Researcher: How does a binder cover exposed tyrosine and leucine side chains while accommodating the charges around them? That is the problem on this helical face of phage tail assembly chaperone G, from Streptococcus.

The target sequence is: MSKLKITIKNKYGEEEVRRSKEITARDYRDFLVLRKKTESEEVDAVEVFDLELEFIVGLFEDVTVDELLDYTDYRQIYEIYLKVYEHLVGGGSDDEEGKK

The starting 94-residue minibinder is: SVEEEIEMIYRVIVQLFYENGVISEEDHRYYRQHPQHPQEFHPRINLSNMPFVDTRLLLMAIQALKDKGDDSEFVKELLKKAEARKERIRRERQ

Co-folded model of the target and the binder:
């Protein structure tokens, strides 16, 4: 199974590459639940942003919410979320296919 | 690179279209392998009936393309359709 790679900024403004945990079918399922919840107008924009941010962070052992909020521009956070979407939905992994 | 980032964003848009029935599985496979500039992408996708695309992700993708300098007619038309859909949904819930 391929791991997701993202680039974030540290407190010195330097770019760092982080690699996800092994992406599982549970992560995919949790993503679908997140998308359904964030499409609801019962959740305001701040809560939507926080939910998406928490999902991103949960894919990594070495990324925190504060790290992203404090050092990474929110537009870059959105681009990370797009990359998460493309990775989870657009690509199969060998581990997931190997379970068949 | 900026071109690799743009290609990723177009793959997101292609995936969103497939999920919502805007394009066929065959077209989905084709466009995933050819995430080129809009002139190859635009003529094969009819945006007139785009009723069920995930509007939030689509708008995020459009904004990312604009931030990277994509001012193509495809991006402009896509933005117009996405904003109209968002407004229609808002009115239906009032």
């Amino acid at each position: 199974m391929s791991k997701l790679k993202i680039t974030i900024k540290n407190k010195y403004g330097e770019e760092e590459v982080r690699r996800s945990k092994e992406i599982t079918a549970r992560d995919y399922r949790d993503f679908l639940v997140l998308r359904k919840k964030t499409e609801s107008e019962e959740v305001d924009a701040v809560e939507v942003f926080d939910l998406e941010l928490e999902f991103i962070v949960g894919l990594f052992e070495d990324v925190t919410v504060d790290e992203l909020l404090d050092y990474t521009d929110y537009r870059q956070i959105y681009e990370i979320y797009l990359k998460v979407y493309e990775h989870l939905v657009g690509g199969g992994s060998d581990d997931e296919e190997g379970k068949k | 690179s900026v071109e690799e980032e743009i290609e990723m964003i177009y793959r997101v848009i292609v995936q969103l279209f497939y999920e919502n029935g805007v394009i066929s599985e065959e077209d989905h496979r084709y466009y995933r392998q050819h995430p080129q500039h809009p002139q190859e992408f635009h003529p094969r996708i009819n945006l007139s009936n785009m009723p069920f695309v995930d509007t939030r992700l689509l708008l995020m993708a459009i904004q990312a393309l604009k931030d990277k300098g994509d001012d193509s007619e495809f991006v402009k038309e896509l933005l117009k359709k996405a904003e109209a859909r968002k407004e229609r949904i808002r009115r239906e819930r009032q």

Modeller: Every structure here is predicted, and every statement about binding is inferred from those structures, with nothing measured.

Researcher: In binder helix 4, R56 rests against target V48 and forms a salt bridge with target E52. Does R56W improve predicted recognition?

Modeller: No, recognition is about the same, so the starting design remains the current lead. Tryptophan instead packs against target Y78 and hydrogen-bonds to it, while binder F52 and V53 gain contacts. These gains may offset the lost salt bridge.

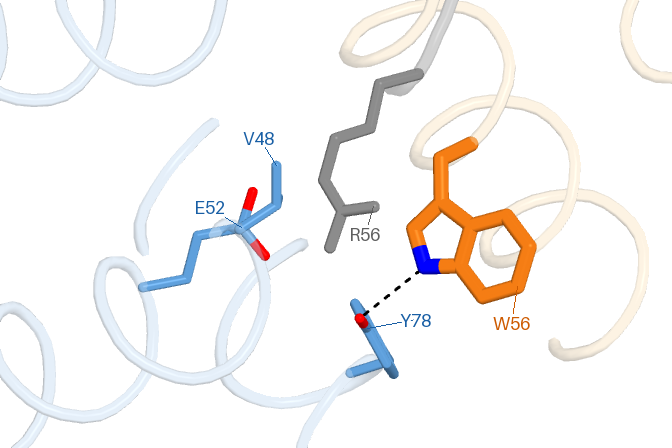
R56W, with the old side chain gray, the new one orange, and target V48, E52 and Y78 blue. Each close-up shows one of several predicted models, with close polar atoms joined by dashes; the text counts only contacts that most of the models share.

Researcher: Next door, L57 lies against target R35, Y81 and Y85. Is L57A predicted to bind more strongly, more weakly or no differently?

Modeller: More weakly. Alanine only grazes target L82, and its methyl group is probably too short to cover the two tyrosines.

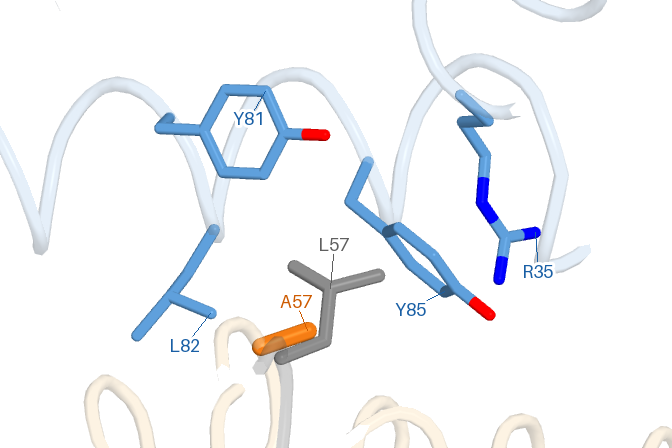
L57A with target R35, Y81, L82 and Y85.

Researcher: In helix 1, L16 also touches target Y85. Should L16K be considered a downgrade?

Modeller: Yes, a large predicted downgrade, with no reliable bound arrangement. The likely cost is partly burying a charge where leucine offers a nonpolar surface.

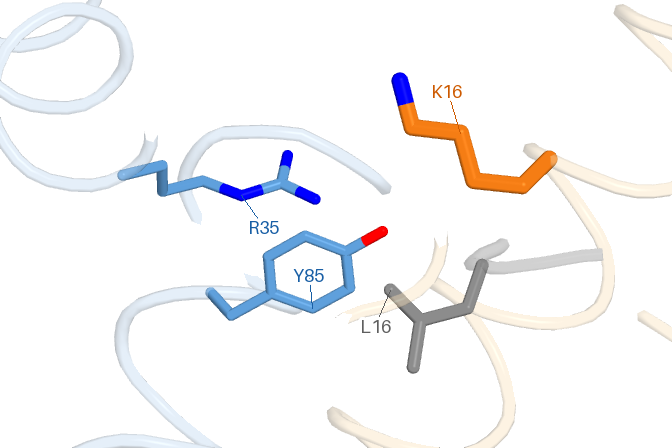
L16K, overlaid on the earlier pose, with target R35 and Y85.

Researcher: R44 sits in a binder loop without steady target contact. Does R44K enhance predicted affinity?

Modeller: Yes, and this variant becomes the current lead. Lysine makes no steady contact either, but binder V53 now meets target E39, while binder D54 loses its like-charge contact with that glutamate. Reduced repulsion might help, though the link to the mutation is indirect.

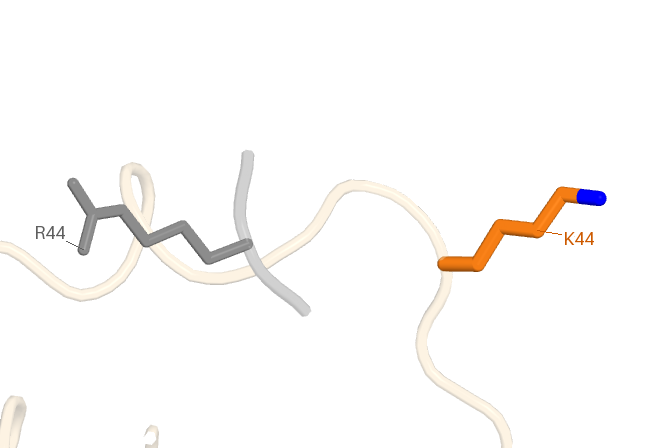
R44K, with the old binder overlaid on the new pose and no target residue close enough to draw.

Researcher: V12, in helix 1, nestles among target L82, Y85 and E86. Does V12L improve recognition?

Modeller: No, predicted recognition is far worse. Leucine touches the same three residues, but binder Q15 loses target Y85. The extra carbon may crowd an already snug fit.

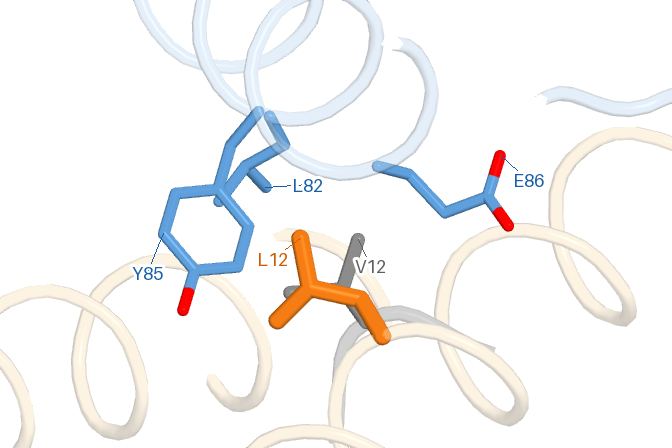
V12L with target L82, Y85 and E86.

Researcher: R56E reverses the charge of the arginine that contacts target V48 and E52. Stronger binder, weaker binder or no change?

Modeller: A much weaker binder, as predicted. Glutamate finds no steady partner. Unlike tryptophan, it offers no replacement packing of its own, and target E52 probably repels it.

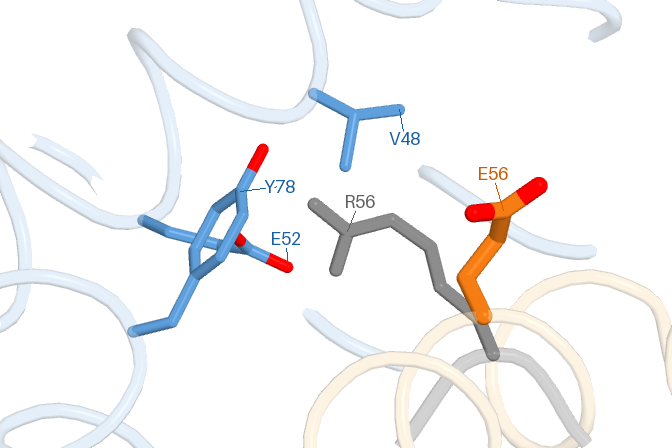
R56E with target V48, E52 and Y78.

Researcher: P51, in the loop before helix 4, only brushes target E39. Is P51L a step down from the current lead?

Modeller: Yes, a steep predicted drop, and no convincing complex emerges. So slight a contact doesn't explain that; proline's rigid ring may help shape the approach to the helix.

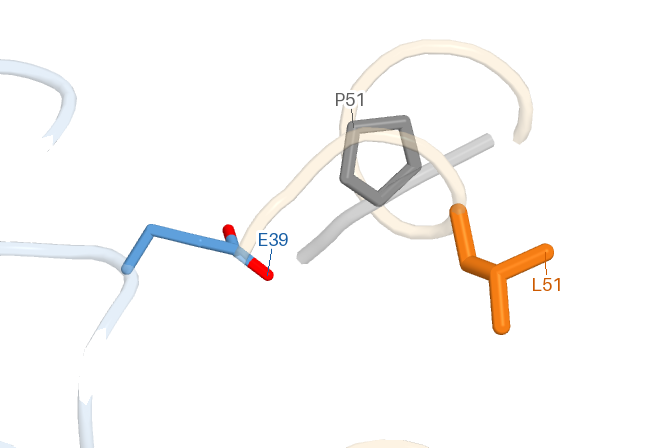
P51L, overlaid on the earlier pose, with target E39.

Researcher: L16F puts an aromatic ring where leucine meets target Y85. Is affinity enhanced?

Modeller: No, predicted affinity is diminished. Phenylalanine still lies against Y85, so the contacts give no clear cause. Its broad, rigid ring may fit the space less well.

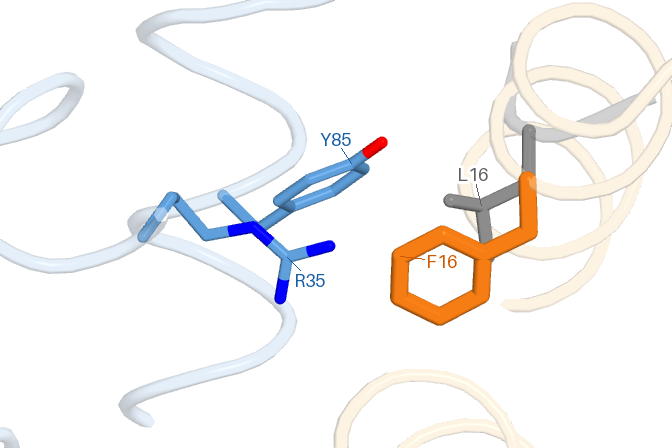
L16F with target R35 and Y85.

Researcher: Consider M8L/E19W/A61H/R93Y. In helix 1, M8 touches target K83 and E86, and E19 hydrogen-bonds to target Y85. A61 in helix 4 meets target L82, while R93 in helix 5 pairs with target E39 and touches E41. Does recognition improve?

Modeller: No, predicted recognition worsens greatly, and the binder cannot be placed with confidence. Histidine might crowd L82, and two polar links lose their original side chains, but no single mutation can be blamed.

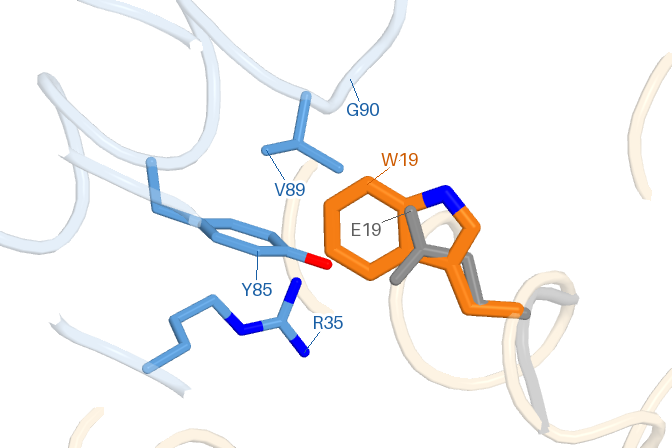
E19W, overlaid on the earlier pose, with target R35, Y85, V89 and G90.

Researcher: A61N alone replaces that alanine facing target L82. Which bin does it fall in: stronger, weaker or unchanged?

Modeller: Far weaker in the prediction, with no dependable binding geometry. Asparagine is larger and polar, and a leucine side chain offers its amide no hydrogen bonds, so both size and chemistry may count against it.

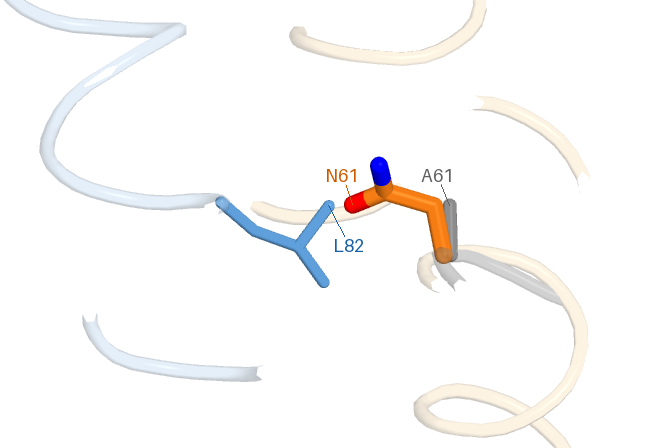
A61N, overlaid on the earlier pose, with target L82.

Researcher: Early in helix 4, D54 forms a salt bridge with target R35. Would D54P count as a downgrade?

Modeller: Yes, a severe predicted one, leaving the bound position uncertain. Proline cannot pair with arginine and may also distort the local backbone. This variant doesn't separate the two effects.

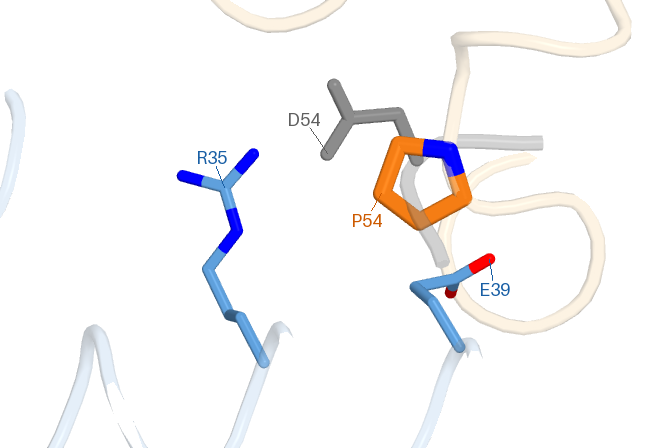
D54P with target R35 and E39.

Researcher: Its neighbor in the binder, T55, has no consistent target contact. Does T55V show enhanced affinity?

Modeller: Yes, predicted affinity rises, and T55V joins R44K in the current lead. Valine makes no steady contact either, so the interface doesn't explain the gain. Swapping a hydroxyl for a methyl may improve the binder's internal packing.

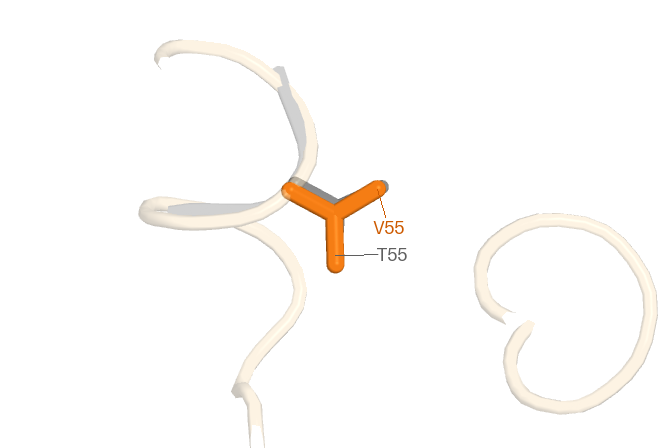
T55V, with no target residue close enough to draw.

Researcher: In E19D/D27L/P38V/F52L, binder E19 by now only grazes target Y85 and V89. D27 in helix 2 and P38 in helix 3 lack steady target contacts. F52 in helix 4 touches target E42 and makes a backbone hydrogen bond to target E39. Is recognition improved?

Modeller: Yes, predicted recognition improves, and all four mutations enter the current lead. Binder D19 stays marginal, L27 and V38 still lack steady contacts, and L52 keeps the backbone bond without touching E42. Binder M60 gains target L82 and binder Q63 gains target R75, while R56 loses its salt bridge to target E52. Helix 4 may sit better, but the credit belongs to the set.

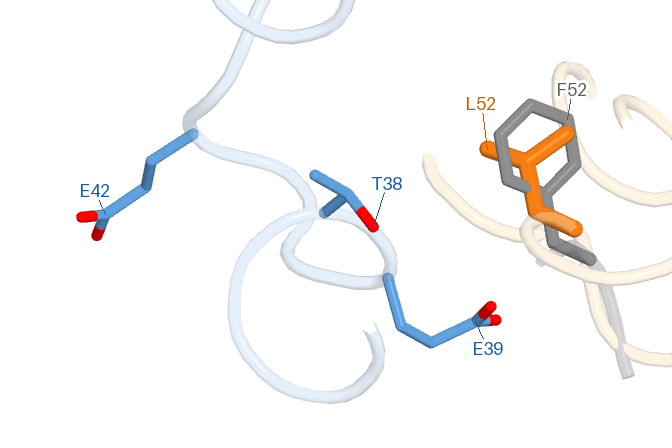
F52L with target T38, E39 and E42.

Researcher: Binder R56 now hydrogen-bonds to the backbone of target T38 and still touches V48. Is R56K stronger, weaker or the same?

Modeller: Predicted binding is weaker. Lysine loses the hydrogen bond and hardly reaches V48. Binder V53 and L57 gain contacts, but M60 loses target Y81 and Q63 loses target R75. Positive charge alone seems insufficient; the broad, flat, hydrogen-bonding groups of arginine and tryptophan may suit this spot better.

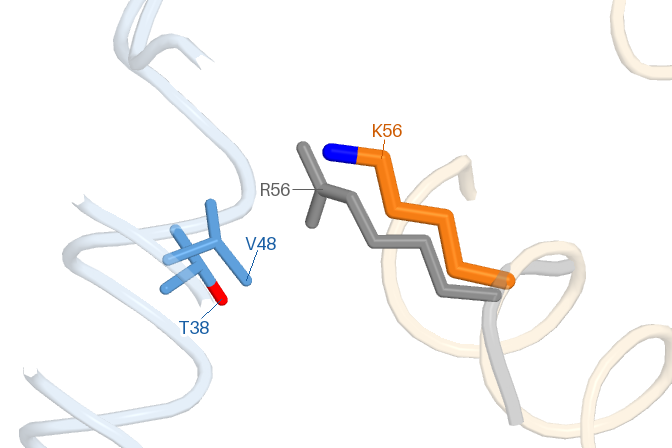
R56K with target T38 and V48.

Researcher: L16K/R56L/Q63E/K68L changes that arginine and the leucine on target Y85. Further along helix 4, it replaces Q63, which touches target R75, and K68, which pairs with target E79. Is this a downgrade?

Modeller: Yes, a large one by prediction. Binder K16 packs against Y85 and hydrogen-bonds to it, but sits near positively charged target R35. L56 touches target A45 and V48, E63 keeps R75, and L68 has no steady partner. Binder V12 and Q15 each lose a contact too. L16K is a plausible contributor, given its effect alone in the starting design, but the other mutations may share the blame.

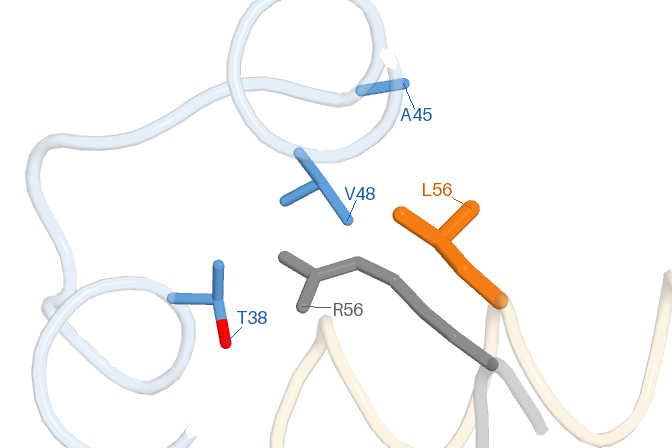
R56L with target T38, A45 and V48.

Researcher: V12A/L16N/L57Y/A61I alters four nonpolar residues in helices 1 and 4 that together cover target Y81, L82, Y85 and E86. Does affinity increase?

Modeller: No, predicted affinity falls sharply, and no trustworthy arrangement appears. Trimming helix 1 and making it more polar while adding bulk to helix 4 probably spoils their shared surface, though the individual effects are unresolved.

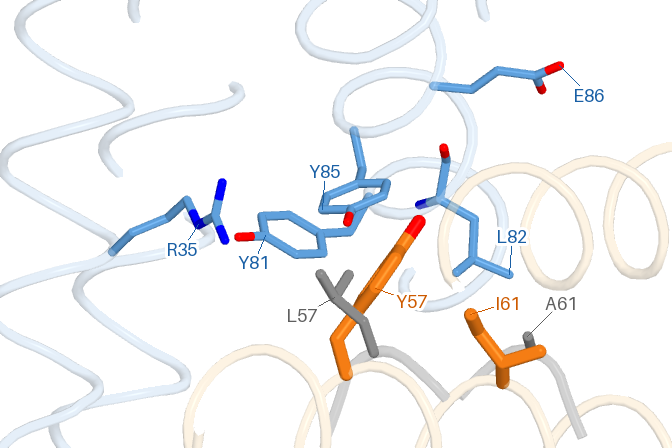
L57Y/A61I with target R35, Y81, L82, Y85 and E86.

Researcher: L16V shortens the leucine lying against target Y85. Does it confer better recognition?

Modeller: No, predicted recognition is essentially unaffected, and the current lead keeps leucine. Valine still reaches Y85, although binder Q63 loses target R75. Set beside lysine and phenylalanine, this suggests a preference for a modest aliphatic side chain.

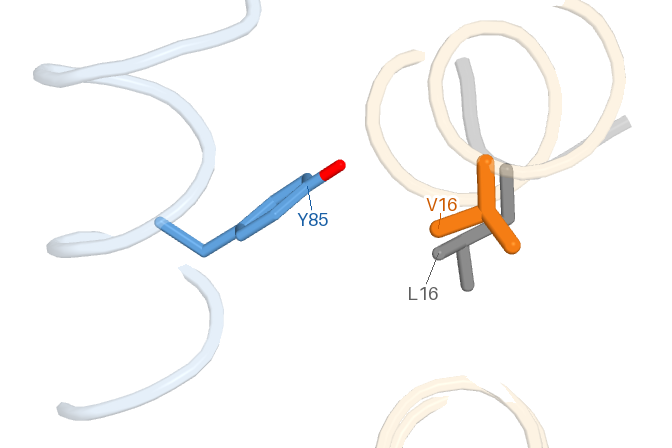
L16V with target Y85.

Researcher: Take I9F/L16F/P51A/D67Y. I9 in helix 1 grazes target L82, L16 meets target Y85, and loop residue P51 brushes target E39. D67 in helix 4 forms a salt bridge with target R75 but lies near the like charge of target E79. Stronger, weaker or no change?

Modeller: Much weaker, as modelled. Binder F9 packs against target E79 and L82, F16 and A51 keep the old contacts, and Y67 leans on R75. However, binder M8 and V12 both lose L82, and R56 loses target V48. Added bulk may displace established packing, though no one mutation is isolated here.

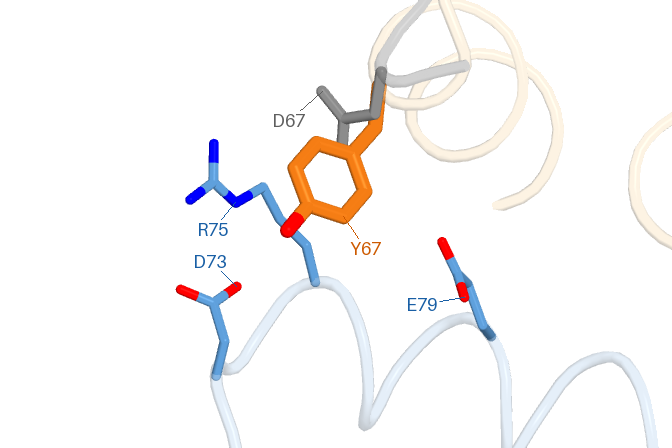
D67Y with target D73, R75 and E79.

Researcher: D67T alone removes that negative charge near target R75 and E79. Should it be considered a downgrade?

Modeller: No, it is predicted to be a lateral move, and the current lead stands. Threonine only skims R75, and binder Q63 loses that contact. Giving up an attraction and a repulsion together may roughly balance out.

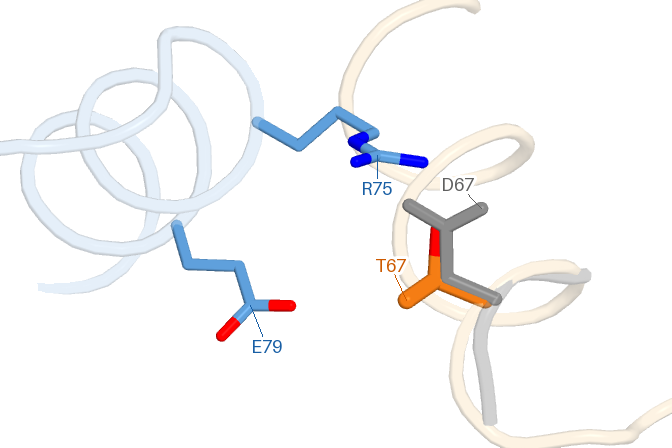
D67T with target R75 and E79.

Researcher: Which design comes out best overall?

Modeller: The one carrying E19D/D27L/P38V/R44K/F52L/T55V. It is predicted to bind far better than the start, with a confidently modelled interface.

Its sequence is: SVEEEIEMIYRVIVQLFYDNGVISEELHRYYRQHPQHVQEFHPKINLSNMPLVDVRLLLMAIQALKDKGDDSEFVKELLKKAEARKERIRRERQ

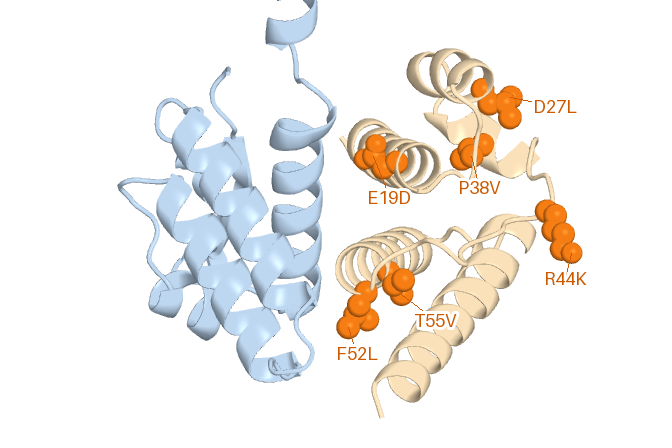
The final complex, with the target pale blue, the binder pale orange and side chains that differ from the start as orange spheres.

Researcher: What does this target want from a binder?

Modeller: The predictions favor a closely fitted nonpolar face over target Y78, Y81, L82 and Y85, supplied by binder M8, V12 and L16 in helix 1 and L57, M60 and A61 in helix 4. Size matters in both directions: valine is preferred to leucine at 12, but leucine to alanine at 57. Position 16 accepts leucine or valine, and 61 does better with alanine than asparagine.

Around that face, they favor keeping binder D54 opposite target R35, proline at 51, and arginine at 56, where tryptophan is tolerated in the starting design. Binder K68 and R93 pair with target E79 and E39, respectively, though neither is changed alone, while the salt bridge from binder D67 appears dispensable.

They disfavor lysine or phenylalanine at 16, glutamate or lysine at 56, and proline at 54. The predicted gains all come from mutations at the edge of the interface or away from it, with the central side chains left as they are.